# Side-chain preferences of a nanobody against a putative ester cyclase

The surface covered by the nanobody is made of helical residues flanked by two loop regions, and it mixes exposed nonpolar side chains with polar and acidic ones. It belongs to a putative ester cyclase from *Rhodovulum euryhalinum*. All structures and binding effects described here are computed, and none has been tested by experiment.

Target sequence: MTPQDLSDIYNGYIDCLNTQDWGRLGEFVHDDVEHNENRIGLPGYRDMLEGDFRAIPDLRFNIGLIVSQPPCIAARLHFDCTPIGSLFDLPVDGKRVRFDENVFYRFTGGKIRQVWSIIDKAAITAQIRDGNGGATG

Starting nanobody: EVKLVESGGGLVQPGGSLRLSCAASGSDVVLMFMGWYRQTPGKQRDLVADITFSGFSNYGDSVKGRFTISRDNTKNTVYLQMNSLKPEDTAVYYCYGRDGFGEEYWGQGTQVTVSS

Structure prediction before any mutation:
């Protein structure tokens, strides 16, 4: 598998998420997938994503940077969205927030098997607690 | 079988604080959704707070701003920080969980009593 082949698979996965095509999720995500050392499996992964879209109706995964070195991908994903309720113990309800996620993926048999994700919570916190309506920085 | 075990309940004065915790034990099951409900005698269980695997949370109207739910996914544990407690918060607090297959789990409950 070439780096480009794996990148193409990853782009397909991101399209699957952005179209909320949950019936196709198993084409991209391994049955035994782990997320941040939690063995949630494909049912748990789907549950997590469905919950994310319910909590952020305008959610969209935007690739800012991708590095493909099979069997791994590293990606920087950008989000510009309006969550409802609370997120990370912050009252984000109805406030537009911008943040990034840095994530590593390991593929097995052409499917995502392990995910290590870090969301820039500090950026979200600064936008909410400073009261400056999404001031950059 | 998955068992939800609550701790941290007790007697506290009005204006005081308690921290409840609930841990899932007995298997590799990861709870994708967790929460707290409370019940007074003769009434249905009312939602206190819930939280998704990703950290999105919701609160019952009567506890917003006073209670905070959080979770530690590596420990399969949910917490409820209860501040500015009122006598009306007196209830049995039940831990709730749901796994990725939709299976639901309930704890046995822990008593919280807010009294002078």
């Amino acid at each position: 598998m070439t780096p480009q082949d794996l990148s193409d698979i990853y782009n397909g996965y991101i399209d699957c998420l952005n179209t909320q095509d949950w019936g196709r999720l198993g084409e991209f995500v391994h049955d035994d997938v782990e997320h941040n050392e939690n063995r949630i499996g494909l049912p748990g992964y789907r549950d997590m994503l469905e919950g994310d879209f319910r909590a952020i109706p305008d959610l969209r995964f935007n690739i800012g940077l991708i590095v493909s070195q099979p069997p791994c991908i590293a990606a920087r994903l950008h989000f510009d969205c309006t969550p409802i309720g609370s997120l990370f113990d912050l009252p984000v309800d109805g406030k537009r927030v911008r943040f990034d996620e840095n994530v590593f993926y390991r593929f097995t048999g052409g499917k995502i098997r392990q995910v290590w994700s870090i969301i820039d919570k500090a950026a979200i916190t600064a936008q909410i607690r400073d009261g400056n309506g999404g001031a950059t920085g | 079988e998955v068992k939800l075990v609550e701790s941290g309940g007790g007697l506290v004065q009005p204006g005081g604080s308690l921290r409840l915790s609930c841990a899932a034990s007995g298997s590799d099951v990861v709870l994708m959704f967790m929460g707290w409900y409370r019940q007074t005698p003769g009434k249905q269980r009312d939602l206190v707070a819930d939280i998704t695997f990703s950290g999105f949370s919701n609160y019952g109207d009567s506890v917003k701003g006073r209670f905070t739910i959080s979770r530690d996914n590596t420990k399969n544990t949910v917490y409820l920080q209860m501040n500015s407690l009122k006598p009306e918060d007196t209830a049995v607090y039940y831990c709730y969980g749901r796994d990725g297959f939709g299976e639901e789990y309930w704890g046995q409950g822990t008593q919280v009593t807010v009294s002078s």

Residues are numbered sequentially along each chain, rather than by an antibody scheme. In the starting model, the nanobody's CDR1 loop lies against target Ile40 and the neighboring helix, CDR2 spans the surface from target His35 to Phe88, and CDR3 reaches target Pro43 and Asp47. Each trial makes two replacements in the nanobody and is compared with the parent sequence, the best design up to that point.

## 1. Phe53Leu and Ser57Arg

These CDR2 replacements are expected to hurt binding severely. In the parent, Phe53 rests against target His35, Asn38, Ile40 and Met48, while Ser57 forms a backbone-to-backbone hydrogen bond with target Ser86. Leucine gives up the broad aromatic face, and arginine adds bulk and charge where the backbones meet. Either could be responsible, as the variant cannot be placed reliably on the target.

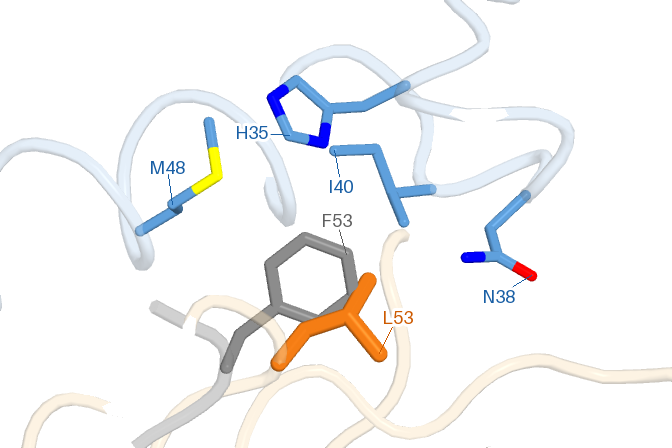
Phe53Leu beside target His35, Asn38, Ile40 and Met48, with the old side chain gray, the new one orange and target residues blue. Only one of the repeated predictions is pictured each time, with dashes for its possible hydrogen bonds; the text counts only contacts that most of the models share.

## 2. Val30Ile and Phe53Leu

A large loss of binding is predicted for this pair, and no dependable complex emerges. Val30 in CDR1 touches target Ile40, and isoleucine enlarges it by only one carbon. Suspicion therefore falls on the recurring loss of the Phe53 ring, although that replacement is never tested alone.

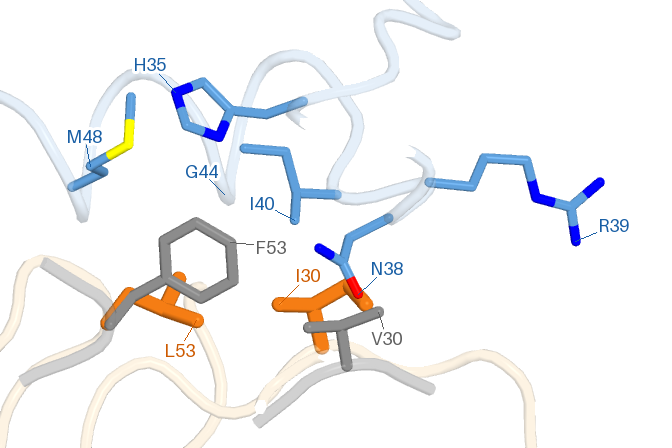
Val30Ile and Phe53Leu superimposed on the parent's pose, near target His35, Asn38, Ile40 and Met48.

## 3. Gly55Leu and Ser57Leu

Two leucines in CDR2 are expected to hurt greatly. Gly55 and Ser57 pair their backbones with those of target Phe88 and Ser86, respectively. Such bonds depend on loop shape, which one or both new side chains may disturb, but the modeled arrangement is too uncertain to show this.

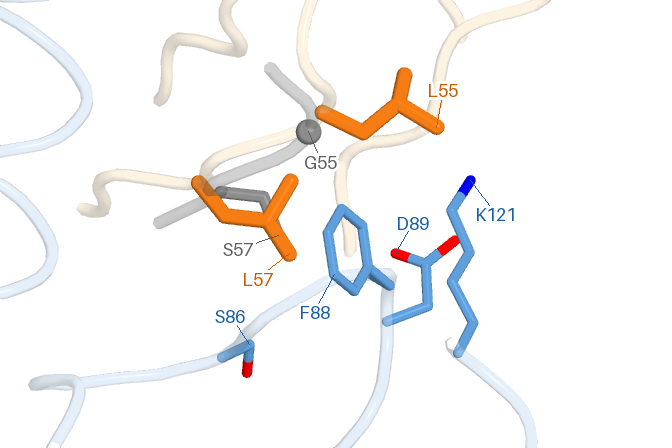
Gly55Leu and Ser57Leu near target Ser86, Phe88 and Asp89.

## 4. Val29Ser and Met32Leu

The model expects these CDR1 replacements to hurt considerably and finds no convincing binding position. Val29 has no lasting contact with the target, whereas Met32 lies across target Ile40, Gly44, Asp47 and Met48. The likelier cause is that branched leucine cannot follow this surface as flexible methionine does.

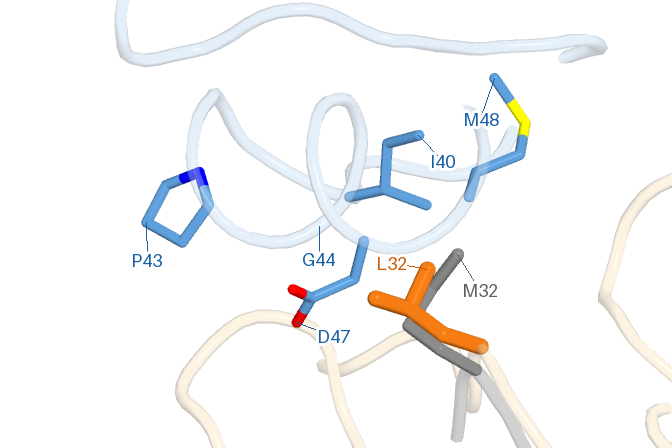
Met32Leu among target Ile40, Gly44, Asp47 and Met48.

## 5. Val29Ser and Phe53Tyr

This combination is expected to help, and it becomes the parent sequence. Tyr53 keeps a ring against target His35, Ile40 and Met48, and adds hydrogen bonds to His35, including its backbone, and to Asn38. Tyrosine suits a site with nonpolar and polar partners side by side. Ser29 makes no regular contact, so the new bonds are the more plausible source of the gain.

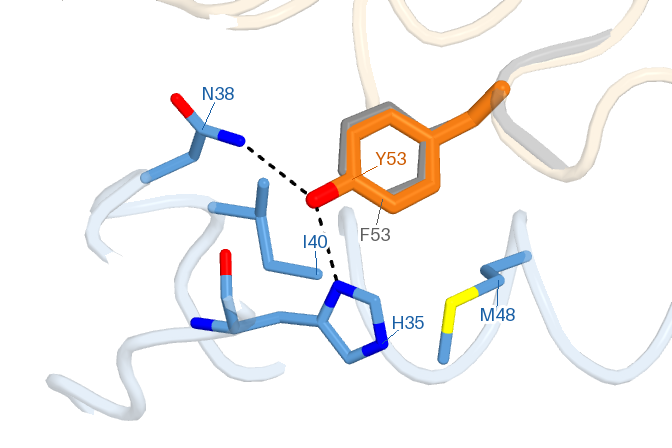
Phe53Tyr with target His35, Asn38, Ile40 and Met48.

## 6. Ser57Arg and Arg98Lys

Predicted binding suffers heavily from this pair, leaving no trustworthy complex. Arg98 in CDR3 forms a salt bridge with target Asp47, although it also lies near the positive charge of target Arg54. Lysine keeps the charge but has less reach. Ser57 is also replaced, and a third setback involving it suggests that the backbone pairing with target Ser86 leaves little room for a large side chain.

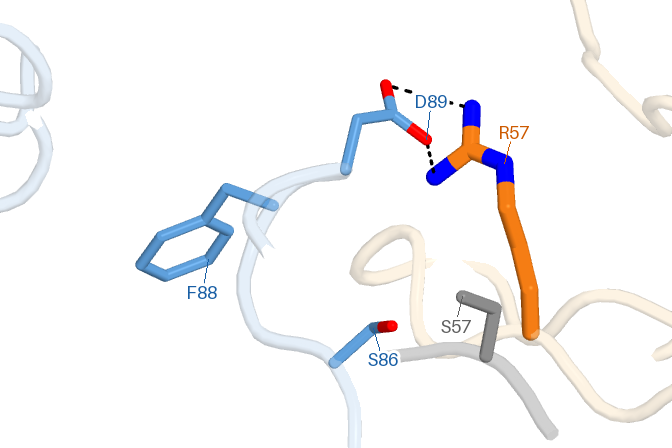
Ser57Arg near target Ser86, Phe88 and Asp89.

## 7. Phe56Ile and Arg98Gly

Together these replacements are expected to do substantial harm. The parent's Phe56 sits against target Asp52, Ala55, Ile56 and Leu87, a largely nonpolar patch that isoleucine may fill poorly. Glycine at 98 relieves the repulsion from target Arg54 but cannot form the salt bridge with Asp47. The variant's placement is unresolved, and the two effects cannot be separated.

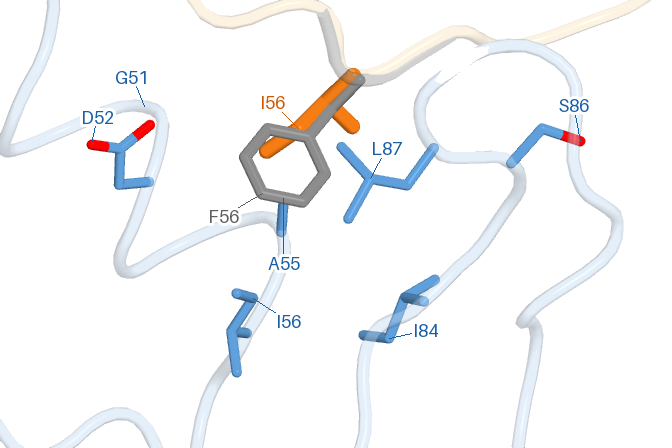
Phe56Ile superimposed on the parent's pose, near target Asp52, Ala55, Ile56 and Leu87.

## 8. Ser54Ile and Gly100Lys

This pair is expected to hurt badly. Ile54 trades the serine's hydrogen bond with target Asp52 for contact with Met48. In CDR3, Gly100 only grazes the target, whereas Lys100 lies against Ile40 and hydrogen-bonds to the backbones of Arg39 and Gly44. Nanobody Lys64 also gains a salt bridge with target Asp93.

However, nanobody Val30 and Tyr53 both lose contact with target Ile40, and Met32 loses target Met48. The new interactions apparently fail to compensate for a loosened nonpolar center and the missing bond to Asp52.

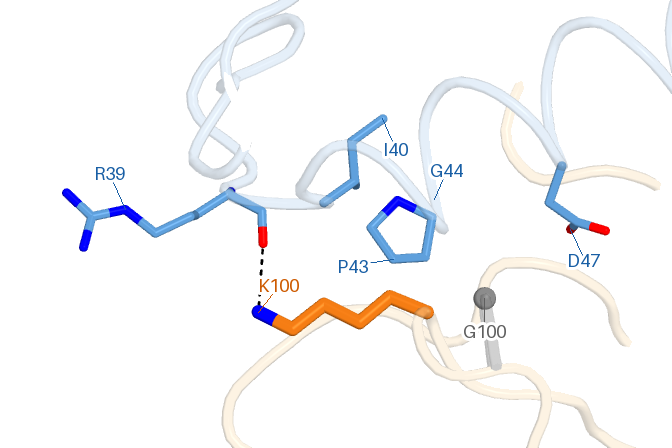
Gly100Lys near target Arg39, Ile40, Pro43, Gly44 and Asp47.

## 9. Val30Leu and Tyr53Phe

A steep decline in binding is predicted, with no credible complex. Phenylalanine lacks the hydroxyl that lets Tyr53 bond to target His35 and Asn38, and leucine changes the shape presented to Ile40. Since the starting design accommodates Phe53, the lost bonds may be only part of the explanation.

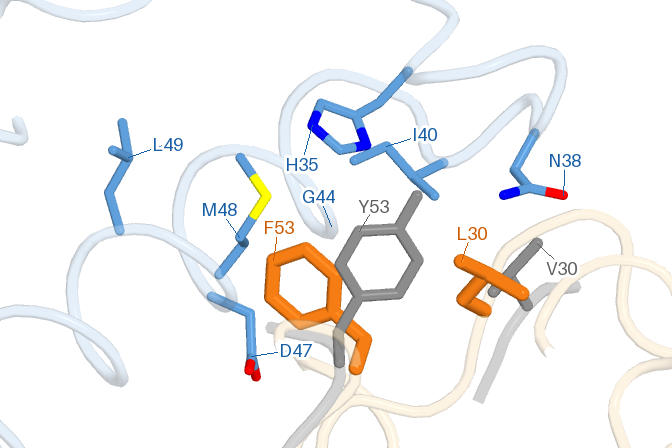
Val30Leu and Tyr53Phe superimposed on the parent's pose, near target His35, Asn38, Ile40 and Met48.

## 10. Val30Phe and Phe101Lys

These replacements are expected to help, and both pass into the parent sequence. Phe30 retains the valine's contact with target Ile40 and extends to Asn38. In CDR3, Lys101 lies against target Pro43 as the phenylalanine did, presumably through its hydrocarbon stem. The wider coverage at position 30 offers an explanation, though a contribution from the lysine cannot be excluded.

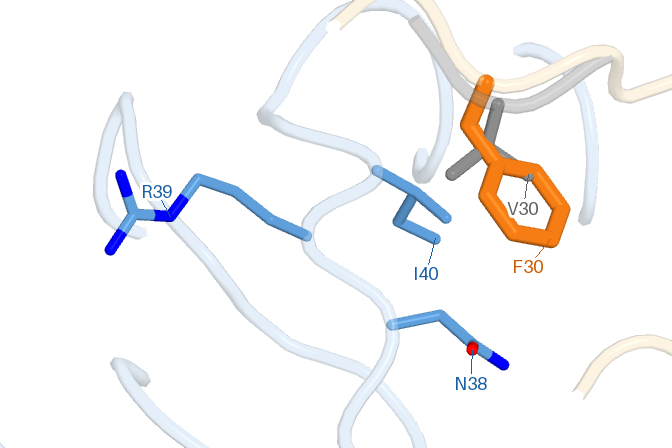
Val30Phe beside target Asn38, Arg39 and Ile40.

## 11. Met32His and Ser54Met

The expected effect is strongly harmful, and the nanobody finds no well-defined position. Histidine puts a rigid, polar ring where Met32 meets target Ile40 and Met48. Methionine at 54 lacks the hydroxyl with which serine can bond to target Asp52. Both are plausible causes.

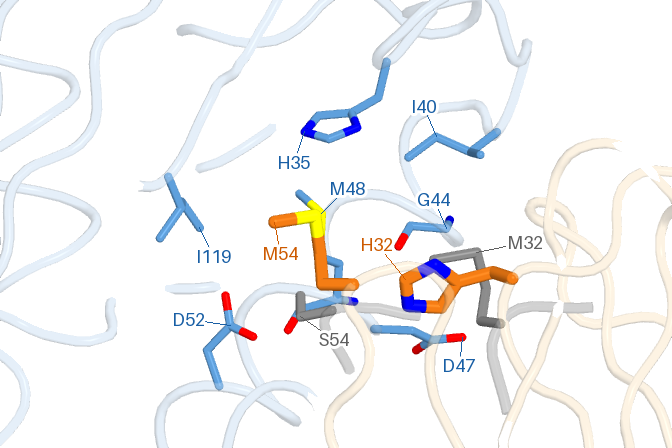
Met32His and Ser54Met near target Ile40, Asp47, Met48 and Asp52.

## 12. Phe33Leu and Gly55Met

The model expects this pair to help, making it the new parent sequence. Met55 preserves the backbone hydrogen bond with target Phe88 and adds packing against that residue, as suits a flexible nonpolar chain beside an aromatic ring. Nanobody Tyr53 also gains packing against target Asn38. Neither residue at 33 engages the target consistently, so any effect there is probably indirect. Position 55 evidently accepts a side chain, which suggests that the difficulty in trial 3 lies with leucine's branching or with position 57.

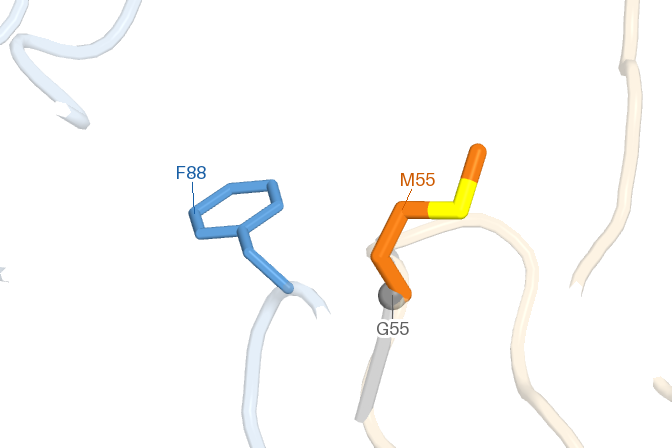
Gly55Met beside target Phe88.

## 13. Tyr53Ser and Met55Thr

Shortening both CDR2 side chains is expected to hurt sharply, and the resulting complex is unreliable. Serine keeps a hydroxyl but probably cannot reach target His35 and Asn38, and it has no ring to cover Ile40 and Met48. Threonine, branched close to the backbone, may also meet target Phe88 less well than methionine.

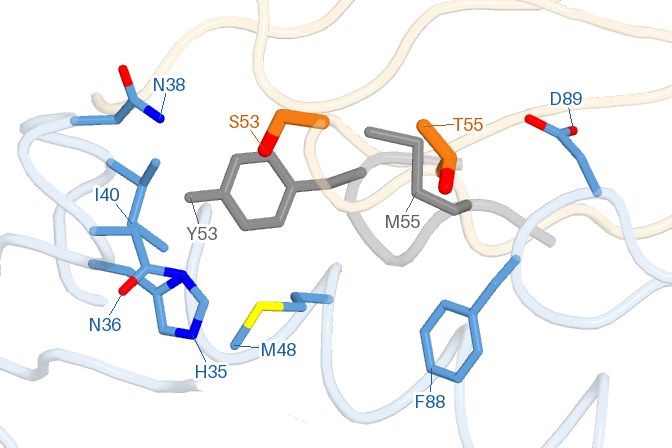
Tyr53Ser and Met55Thr near target His35, Asn38, Ile40, Met48 and Phe88.

## 14. Ser54Asp and Phe56Val

Here the prediction is a major loss of binding, without a settled placement. Aspartate sets a negative charge where Ser54 bonds to target Asp52, making repulsion likely. Valine offers much less surface than Phe56 to target Ala55, Ile56 and Leu87.

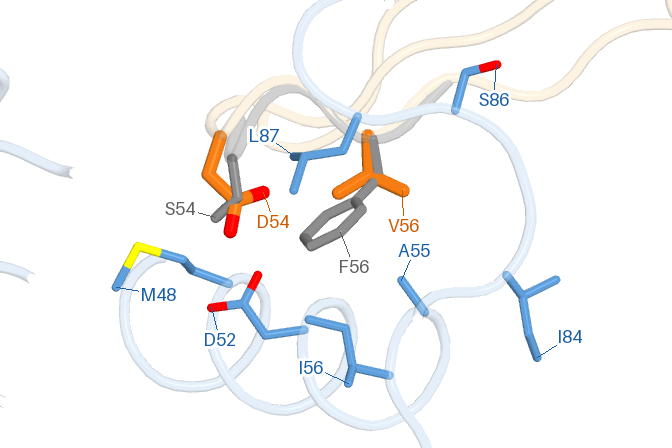
Ser54Asp and Phe56Val superimposed on the parent's pose, near target Asp52, Ala55, Ile56 and Leu87.

## 15. Phe30Ser and Tyr59Lys

This pair is expected to hurt, though less than the earlier setbacks. Tyr59 in CDR2 only brushes target Asp89, and lysine forms a salt bridge with it. Ser30, however, makes only glancing contact with target Asn38, Arg39 and Ile40. The lost aromatic packing seems to outweigh the new charge pair, and the parent is retained.

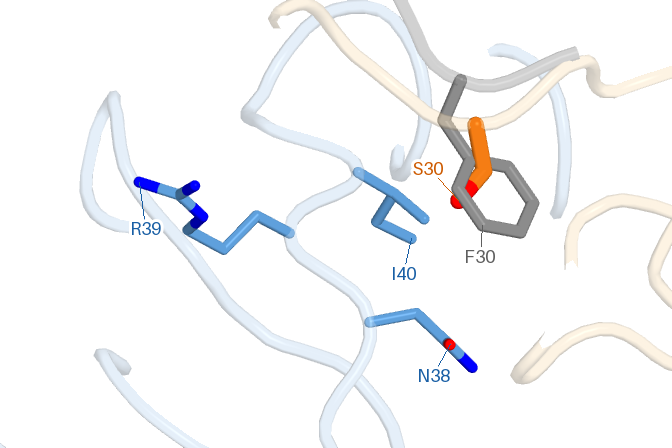
Phe30Ser beside target Asn38, Arg39 and Ile40.

## What the target favors

The best design comes from trial 12 and carries Val29Ser, Val30Phe, Phe33Leu, Phe53Tyr, Gly55Met and Phe101Lys. It is predicted to bind far better than the starting nanobody, with a confidently modeled interface.

Final nanobody: EVKLVESGGGLVQPGGSLRLSCAASGSDSFLMLMGWYRQTPGKQRDLVADITYSMFSNYGDSVKGRFTISRDNTKNTVYLQMNSLKPEDTAVYYCYGRDGKGEEYWGQGTQVTVSS

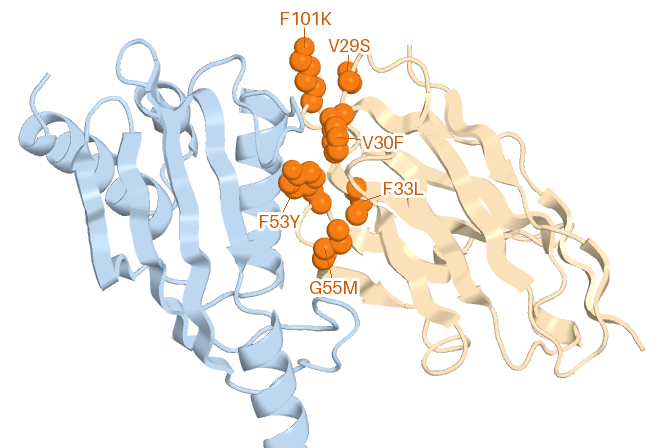
The final complex, with the target pale blue, the nanobody pale orange and side chains that differ from the start shown as orange spheres.

The predictions favor broad coverage of target Ile40 and its surroundings by an aromatic ring at nanobody position 30, a flexible methionine at 32 and a tyrosine at 53, which also bonds to target His35 and Asn38. The rest of CDR2 is best served by a small hydrogen-bond donor at 54 facing target Asp52, methionine at 55 against Phe88, phenylalanine at 56 over Ala55, Ile56 and Leu87, and serine at 57 pairing with the Ser86 backbone.

The preferences in CDR3 are less clear. Either lysine or phenylalanine at 101 can meet target Pro43. Arg98 is retained, but in the final model it lacks its earlier salt bridge with target Asp47 and remains near Arg54.

Because every trial pairs two replacements, these individual preferences are inferences. With that qualification, the predictions argue against smaller side chains at 53 and 56, shrinking the ring at 30 to serine, leucine or histidine at 32, nonpolar or acidic residues at 54, and bulk at 57. They also disfavor gaining peripheral salt bridges at the expense of packing around target Ile40 and Met48.